Variants of a nanobody against a DUF1878 domain-containing protein

The target is a DUF1878 domain-containing protein from Bacillaceae, represented by this sequence: METIEERVERLEFYNELTVKSIDLSAYPFYALIMENKLTEEEMQETEELCTRLAKKYEVMQEEGFVHYTALLIEFAGMLTPKLKPRQAIMALRDQDLFLPLMKKLYELSLTYE

The binder is a nanobody (VHH) with this starting sequence: EVQLVESGGGLVQAGGSLRLFCAASGFTFHPYIDSWLRQAPGKRREWVALINYEGYLDYADSVKDRFTISRDNAKNTVSLQMNSLKPEDTAIYFCARLLFIKTPGDRYMQIYWGQGTQVTVSS

Here is the predicted structure of the unmutated complex.
């Protein structure tokens, strides 16, 4: 009968084989999650943050705003401390997640050199 | 490393005024944005106001025309003047500094937070 420890070791081995079989360069956000050991809840919180800010960005565009700096503060300030804000922006953008928002946040981060 | 310490919180009656201060310690050569955020009980933290290192200002709609953010570069302090306070302004207020760091071969952002100061507005 397999112990819990033996089951974890087997599953970890299968995960290693699976990772070797795929190209994670196409999934930089998922790679970032695994590298920084985010929990499922932390990933969901990140996606919820991005969803909320993406909706806010759309509204601001409709209302004719010309300055979006507050979105960068909200993203960087509410993002899990396990993730570096610029890495997260680039990973989400390069995986085509929340793309209009991530492109704007990336542009904003560059204006501060 | 930057450290931020808020002060000036307290109890005030509706319609009153209060001024918060955020003293930054530590030295920075990097561009930055200072901001105030707040968190009411049972609610998500929300952005209130910002001032960047060049003096650009912005405010959340809910506090526009009532709150004023300012900075004293000589004292390395940021303040938030809060006028016409309402019970819904009751929250813990945090200051934050977002730095934009550029080194050879890397470019990243780093945020620093204060511990927060309580503002309570009674009706």
């Amino acid at each position: 009968m397999e112990t819990i420890e033996e089951r974890v070791e087997r599953l970890e081995f299968y995960n290693e084989l699976t990772v070797k079989s795929i190209d994670l360069s196409a999934y930089p956000f998922y790679a970032l999650i695994m590298e920084n050991k985010l929990t499922e809840e932390e990933m969901q919180e990140t996606e919820e943050l991005c969803t909320r800010l993406a909706k806010k960005y759309e509204v601001m565009q409709e209302e004719g705003f010309v300055h979006y700096t507050a979105l960068l503060i909200e993203f960087a300030g509410m993002l899990t401390p396990k993730l570096k804000p610029r890495q997260a922006i680039m990973a989400l953008r390069d995986q085509d997640l929340f793309l209009p928002l991530m492109k704007k946040l990336y542009e904003l981060s560059l204006t501060y050199e | 490393e930057v450290q931020l310490v808020e002060s000036g919180g307290g109890l005030v009656q509706a319609g009153g005024s209060l001024r918060l201060f955020c003293a930054a310690s530590g030295f920075t050569f990097h561009p930055y944005i200072d901001s105030w955020l707040r968190q009411a009980p049972g609610k998500r933290r929300e952005w209130v106001a910002l001032i960047n290192y060049e003096g650009y200002l912005d405010y959340a709609d809910s506090v526009k025309d009532r709150f004023t953010i300012s900075r004293d570069n000589a004292k390395n302090t940021v303040s938030l003047q809060m006028n016409s306070l309402k019970p819904e302004d009751t929250a813990i207020y945090f200051c934050a500094r977002l730095l934009f760091i550029k080194t050879p071969g890397d470019r990243y952002m780093q945020i620093y937070w204060g511990q927060g100061t309580q503002v309570t507005v009674s009706s």

The site is largely helical. Target T69, A70, L72, I73, A76 and G77 form a mostly nonpolar surface, with H67 in an adjoining loop. The site extends to target P85 and R86, and to S109, Y112 and E113 near the end of the chain. The nanobody meets it with all three binding loops (CDR1, CDR2 and CDR3) and with framework residues, including W47 against target A70 and E74, and W113 against target G77.

All structures and changes in binding described here are computational predictions, and none is an experimental observation. Residues are numbered sequentially along each chain, without an antibody numbering scheme. Every mutation is in the binder, and each design is compared with the parent sequence, meaning the best one up to that point.

F100L changes a CDR3 phenylalanine whose ring lies against target L72, S109 and Y112. Predicted affinity decreases sharply. The leucine reaches only target Y112, and binder L98 also loses its contact with target A76. Both side chains are hydrophobic, so the likely difference is shape: a broad, flat ring can span two segments of the target where a shorter, branched chain cannot.

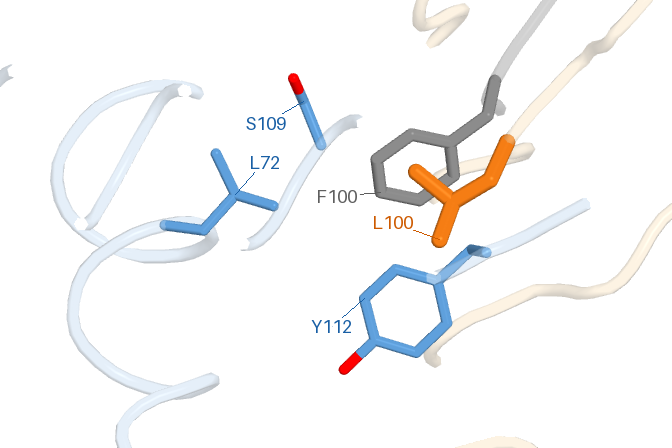
F100L is shown with target L72, S109 and Y112, with the old side chain in gray, the new one in orange and target residues in blue. In every panel, a dashed line is a polar contact in that particular model; a bond that most other predictions lack is treated as absent in the text.

I33F+L50V+Y108I alters all three loops. In the parent sequence, I33 rests on target I73 and Y112, L50 on target T69 and A70, and Y108 only grazes target R86. The result is a large decrease in predicted affinity. F33 adds target T69 to its partners, V50 shifts to target I73, and I108 has no lasting contact. Binder K102 gains a salt bridge to target E113, but binder N52 and Y53 both lose hold of target Y112. Disruption around that tyrosine may be the cost, though it cannot be assigned to one mutation.

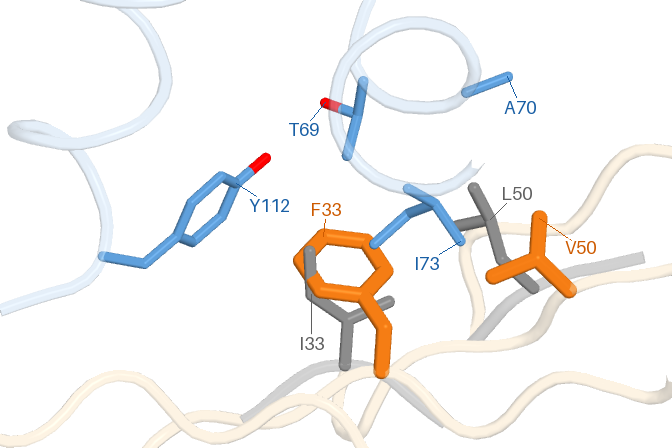
I33F and L50V are shown with target T69, A70, I73 and Y112.

Y56L replaces a CDR2 tyrosine that leans against target H67. Predicted affinity is essentially unchanged, and the parent sequence is kept. The leucine makes no persistent contact with the target, which suggests that the meeting of tyrosine and histidine contributes little.

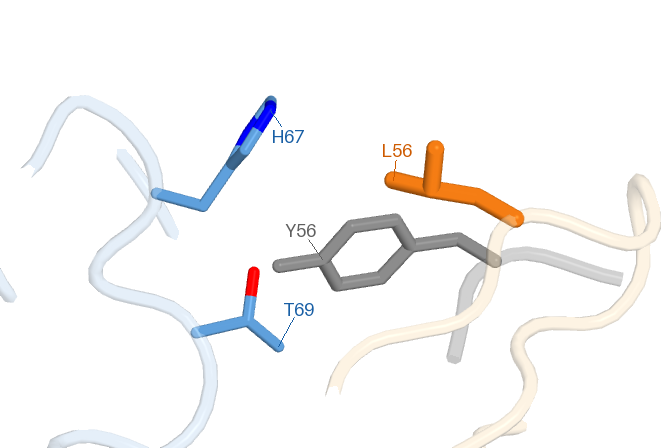
Y56L is shown with target H67 and T69.

S35P+F100M+K102H combines a change to the ring over target L72, S109 and Y112 with changes at two marginal positions: S35 just reaches target I73, and K102 target E113. Predicted affinity decreases greatly. The binder cannot be placed reliably, so its new contacts are unknown. Loss of the ring is a plausible cause, as is the proline, which restricts the backbone and removes a hydrogen bond donor.

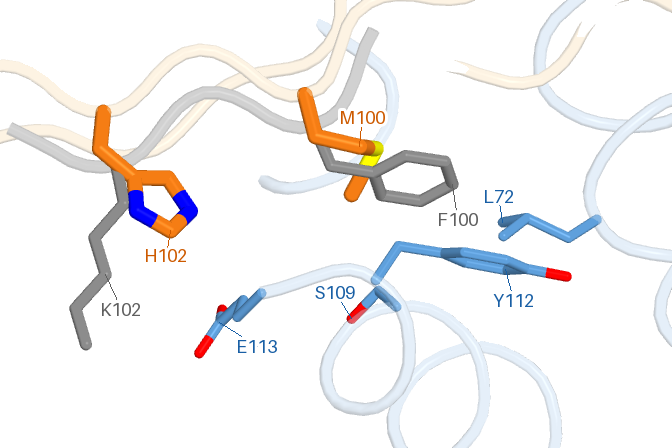
F100M and K102H are shown with target L72, S109, Y112 and E113.

F100M+R107E+M109W lies wholly within CDR3. Besides F100, it changes R107, which hydrogen bonds through its backbone to target R86 and touches target R86, L110 and E113, and M109, which sits among target L72, P85, R86 and S109. A steep decrease in predicted affinity follows, and no dependable bound arrangement emerges. Glutamate would remove the like-charge pairing with target R86, but any benefit is apparently outweighed, perhaps by repulsion from target E113, the bulk of tryptophan or the missing phenyl ring.

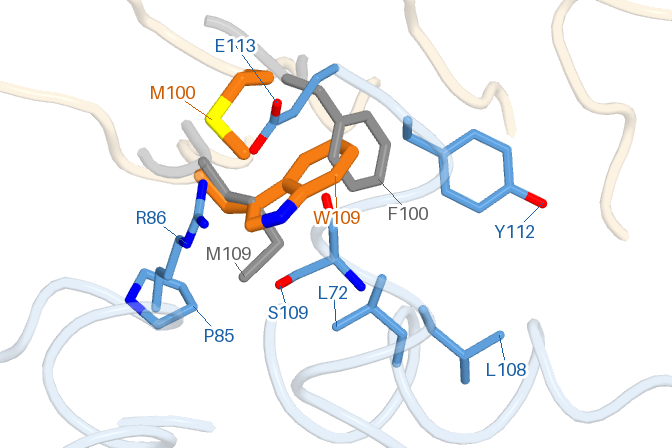
M109W and F100M are shown with target L72, P85, R86, L108, S109, Y112 and E113.

L50F enlarges the CDR2 leucine that covers target T69 and A70. Predicted affinity stays about the same, and the mutation is not carried forward. The ring keeps target T69 and trades A70 for I73, while binder L98 loses its own contact with target I73. The packing seems to be redistributed without a net gain.

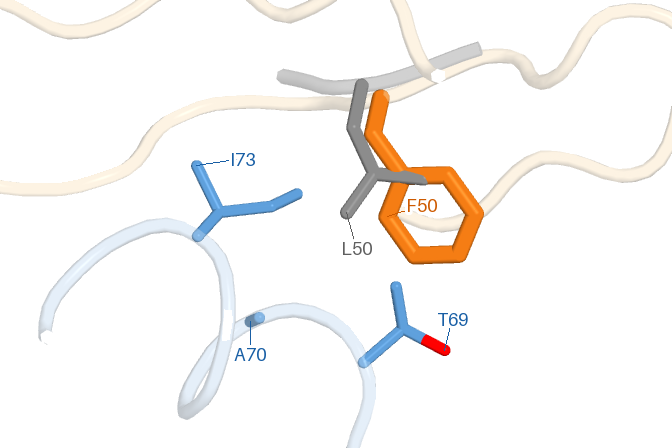
L50F is shown with target T69, A70 and I73.

P31V+L50E+Y56K changes the CDR1 proline beside target Y112, along with the CDR2 residues that meet target T69, A70 and H67. For this design predicted affinity decreases markedly, and the binder's position on the target is uncertain. One likely liability is the glutamate, since a charge pressed against a largely nonpolar patch gives up water with little in return. The other two mutations may also contribute.

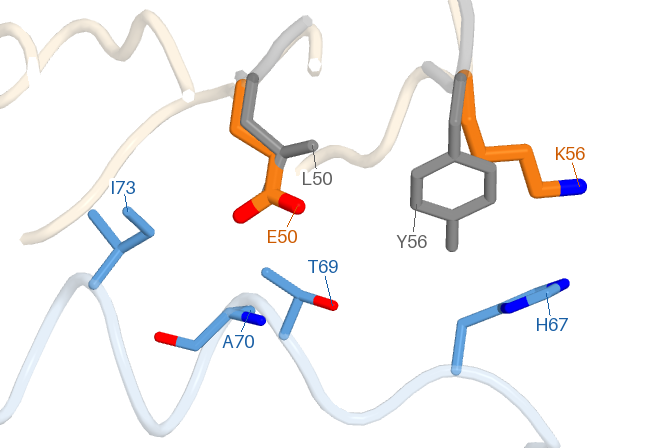
L50E and Y56K are shown with target H67, T69, A70 and I73.

I33V+K102H+R107Y shortens the isoleucine on target I73 and Y112 and replaces two basic residues near target E113, of which R107 also meets target R86 and L110. Predicted affinity decreases by a wide margin. Yet V33 keeps both partners, and H102 gives up only a glancing contact. Y107 retains the arginine's partners and adds target S109, with a hydrogen bond to its backbone. These contacts do not explain the result, although removing two positive charges near the target's acidic end may matter.

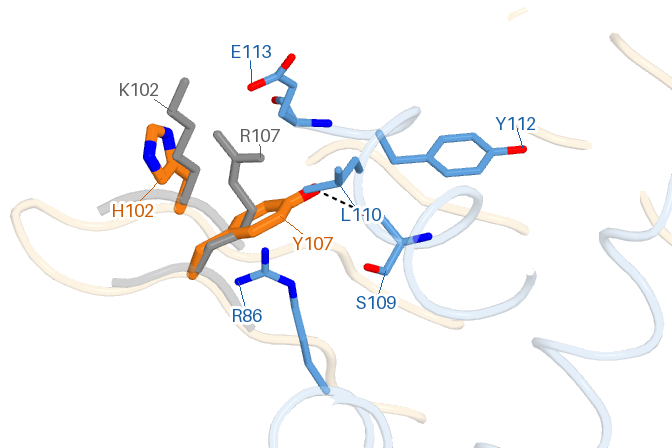
R107Y and K102H are shown with target R86, S109, L110, Y112 and E113.

L50M+N52Y+R107H replaces the leucine on target T69 and A70, the CDR2 asparagine that hydrogen bonds to target Y112, and the arginine alongside target R86, L110 and E113. There is a large decrease in predicted affinity, with no trustworthy structure of the complex to inspect. Tyrosine may be too large for the asparagine's place, and histidine lacks arginine's reach and dependable charge, but the effects cannot be separated.

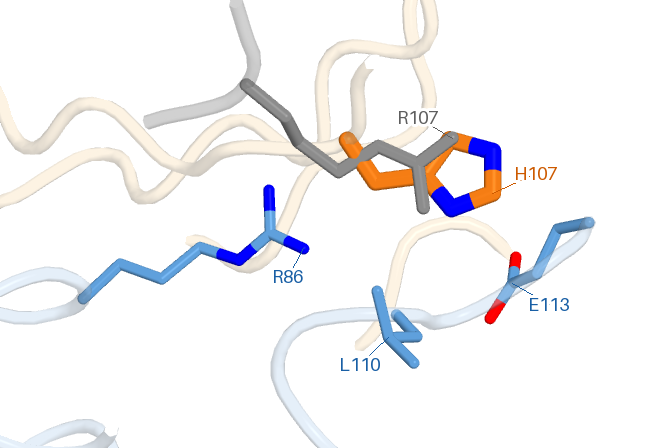
R107H is shown with target R86, L110 and E113.

L50M+N52I+M109Y changes the same two CDR2 positions, together with the methionine among target L72, P85, R86 and S109. Predicted affinity decreases strongly, and the mode of binding is unresolved. Isoleucine's side chain cannot form a hydrogen bond, and a rigid tyrosine ring may crowd the space that a flexible methionine occupies.

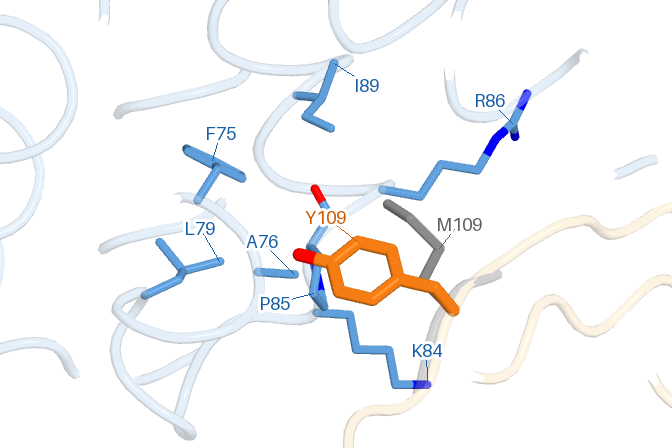
M109Y, overlaid on the parent sequence's bound position, is shown with target F75, A76, L79, K84, P85, R86 and I89.

M109L changes only that methionine, the neighbor of target L72, P85, R86 and S109. Predicted affinity increases, and this design becomes the parent sequence. Leucine keeps target L72, P85 and S109 and no longer touches R86. Since it gains no partner, the advantage probably lies in fit, or in leucine having less flexibility to lose on binding.

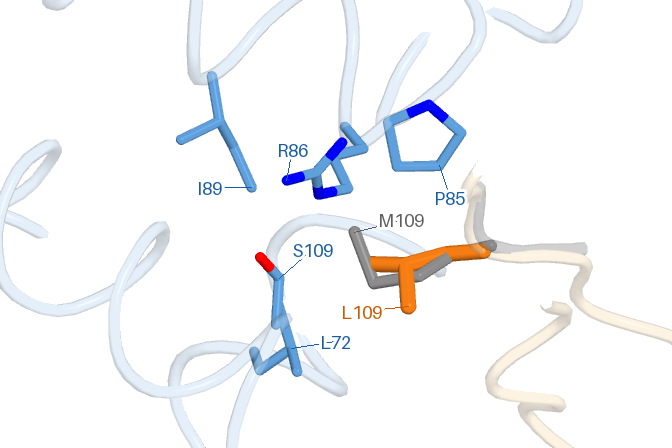
M109L is shown with target L72, P85, R86, I89 and S109.

L109V takes one carbon from the leucine now lodged between target L72, P85 and S109. The decrease in predicted affinity is large. Valine still touches target P85 and S109 but loses L72, and the side chain of binder R107 no longer lies against target R86. Valine branches close to the backbone and is probably too short to fill this hydrophobic recess.

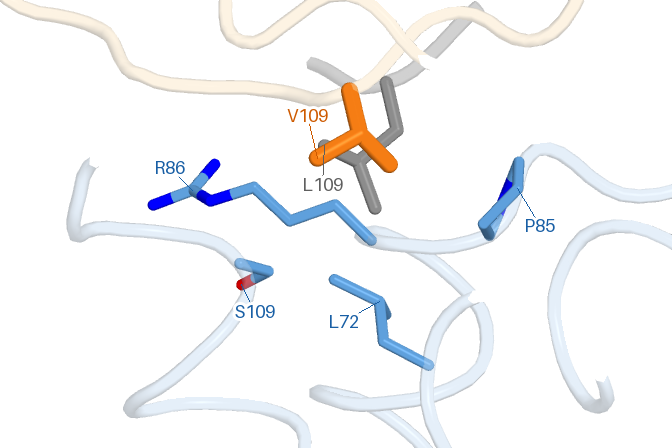
L109V is shown with target L72, P85, R86 and S109.

S35R+F100S+R107Q alters the serine at the edge of target I73, the ring on target L72, S109 and Y112, and the arginine against target R86 and L110. Predicted affinity decreases steeply, and the nanobody finds no well-defined placement. Serine offers almost none of phenylalanine's nonpolar surface, while R35 would bring a large charged group near target I73. Either could be harmful, as could the lost charge at binder position 107.

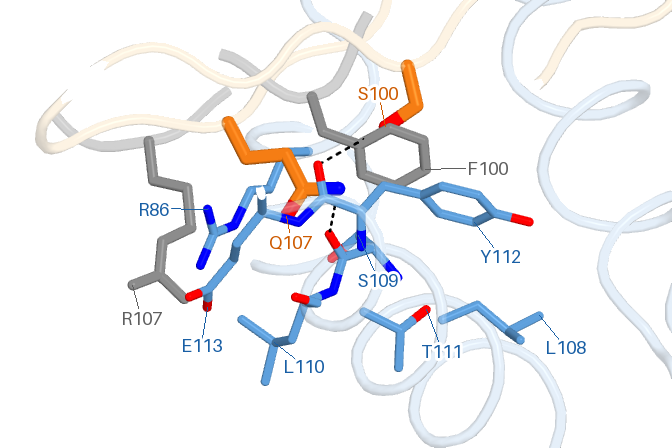
R107Q and F100S are shown with target R86 and residues L108 through E113.

Y56R puts a long, basic side chain in place of the tyrosine next to target H67. Predicted affinity increases, so the parent sequence now carries Y56R+M109L. The arginine keeps the contact with target H67 and hydrogen bonds to target T69 and the backbone of E113. Binder N52 also exchanges its hydrogen bond to target Y112 for one to the backbone of target E113, and rests against that residue. The added polar links, which leucine at position 56 could not make, are a likely source of the gain.

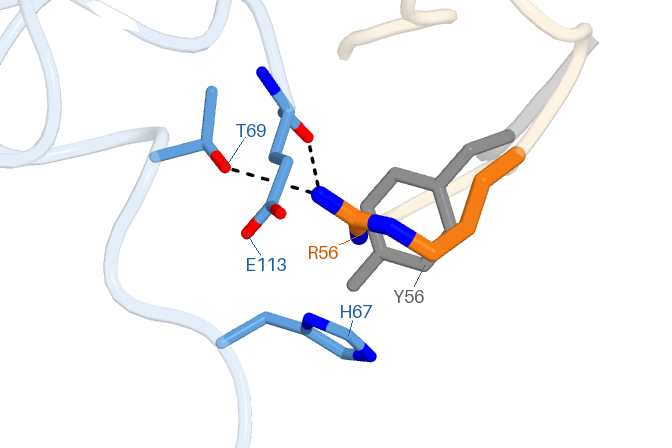
Y56R is shown with target H67, T69 and E113.

G105R adds a side chain at a CDR3 glycine that has no regular contact with the target. There is no appreciable change in predicted affinity, and the glycine stays. The arginine also finds no steady partner, presumably because it faces solvent.

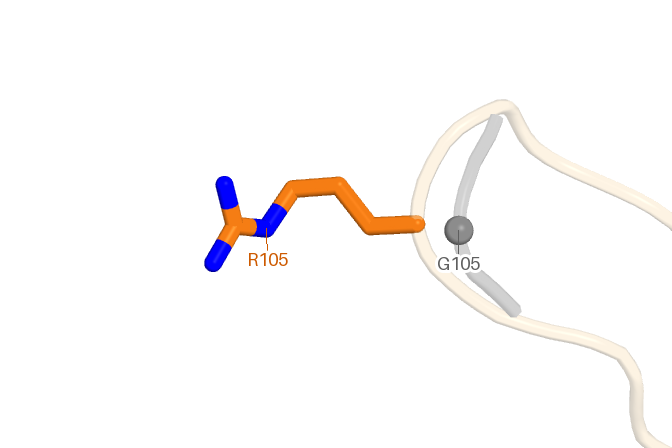
G105R is shown, with no target residue near enough to be drawn.

N52D+R56Y+I111M changes the asparagine bonded to the backbone of target E113, returns the arginine engaging target H67, T69 and E113 to tyrosine, and replaces a CDR3 isoleucine lying on target A76 and G77. Predicted affinity increases, and all three mutations pass into the parent sequence. D52 only brushes target Y112, Y56 touches just target H67, and M111 covers the same two residues as isoleucine. Elsewhere, binder R45 gains a hydrogen bond to the backbone of target G77 while leaving M78, the backbone of binder Y53 bonds to target Y112, and binder R107 shifts its packing from target R86 to E113. A like-charge approach between binder D61 and target E63 also disappears. Small adjustments across the interface may thus outweigh the lost hydrogen bonds, but no single mutation can take the credit.

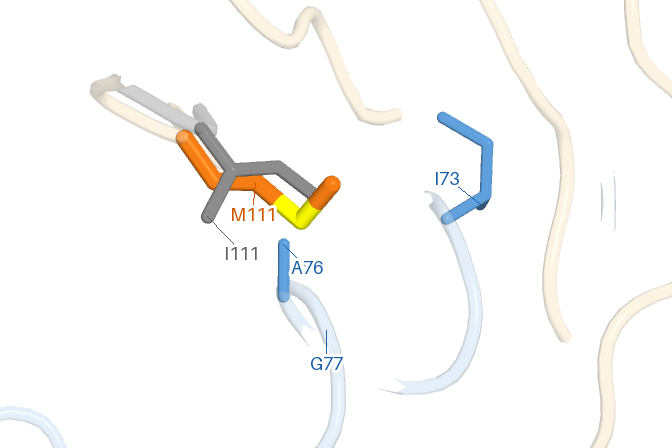
I111M is shown with target I73, A76 and G77.

R107W replaces an arginine that now forms a salt bridge with target E113 as well as its backbone hydrogen bond to target R86. Predicted affinity decreases, and the arginine is retained. Tryptophan preserves the backbone bond and lies against target L110 and E113, but it cannot pair with the glutamate's charge. The added nonpolar contact apparently does not repay that loss.

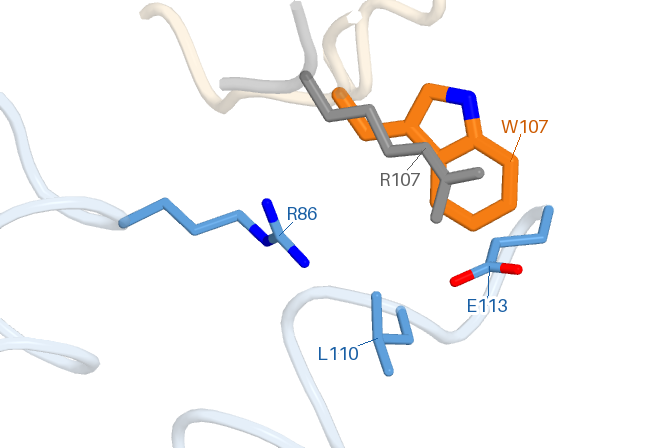
R107W is shown with target R86, L110 and E113.

The best design overall differs from the start by N52D+M109L+I111M, with a large increase in predicted affinity and a confidently modelled interface. Its sequence is: EVQLVESGGGLVQAGGSLRLFCAASGFTFHPYIDSWLRQAPGKRREWVALIDYEGYLDYADSVKDRFTISRDNAKNTVSLQMNSLKPEDTAIYFCARLLFIKTPGDRYLQMYWGQGTQVTVSS

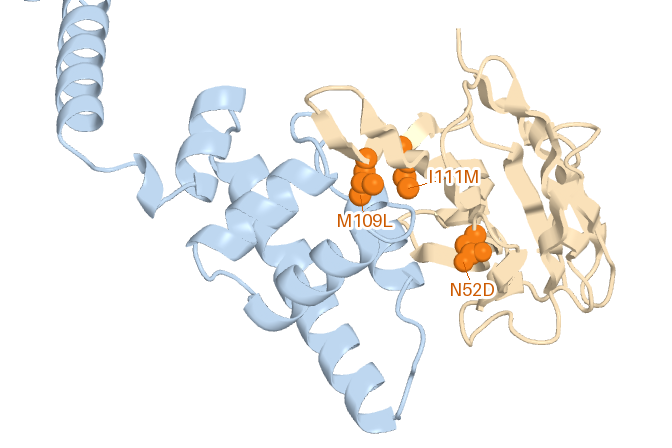
The whole final complex is shown with the target in pale blue, the binder in pale orange and the side chains that differ from the start as orange spheres.

Against this target, the predictions favor a closely fitted hydrophobic CDR3. Binder position 100 does best with phenylalanine, spanning target L72, S109 and Y112. Position 109 favors leucine between target L72, P85 and S109, with methionine next and valine far behind. Arginine is preferred at 107, where it can pair with target E113. Binder P31, I33, W47, Y53, L98 and W113 supply the surrounding contacts, although none is varied alone. Binder D52 and M111 are favored in combination, with the methionine lying over target A76 and G77.

There is more freedom at binder position 50, which accepts leucine or phenylalanine, and at 105, which tolerates arginine. Position 56 accepts tyrosine or leucine, and arginine there increases predicted affinity in a design that retains N52 and I111. The clearest things to avoid are shrinking F100 or L109 and exchanging R107 for an uncharged ring. On the weaker evidence of combined mutations, the predictions also disfavor large aromatic residues at 109, a negative charge at 50, bulky hydrophobic residues at 52, and proline or arginine at 35.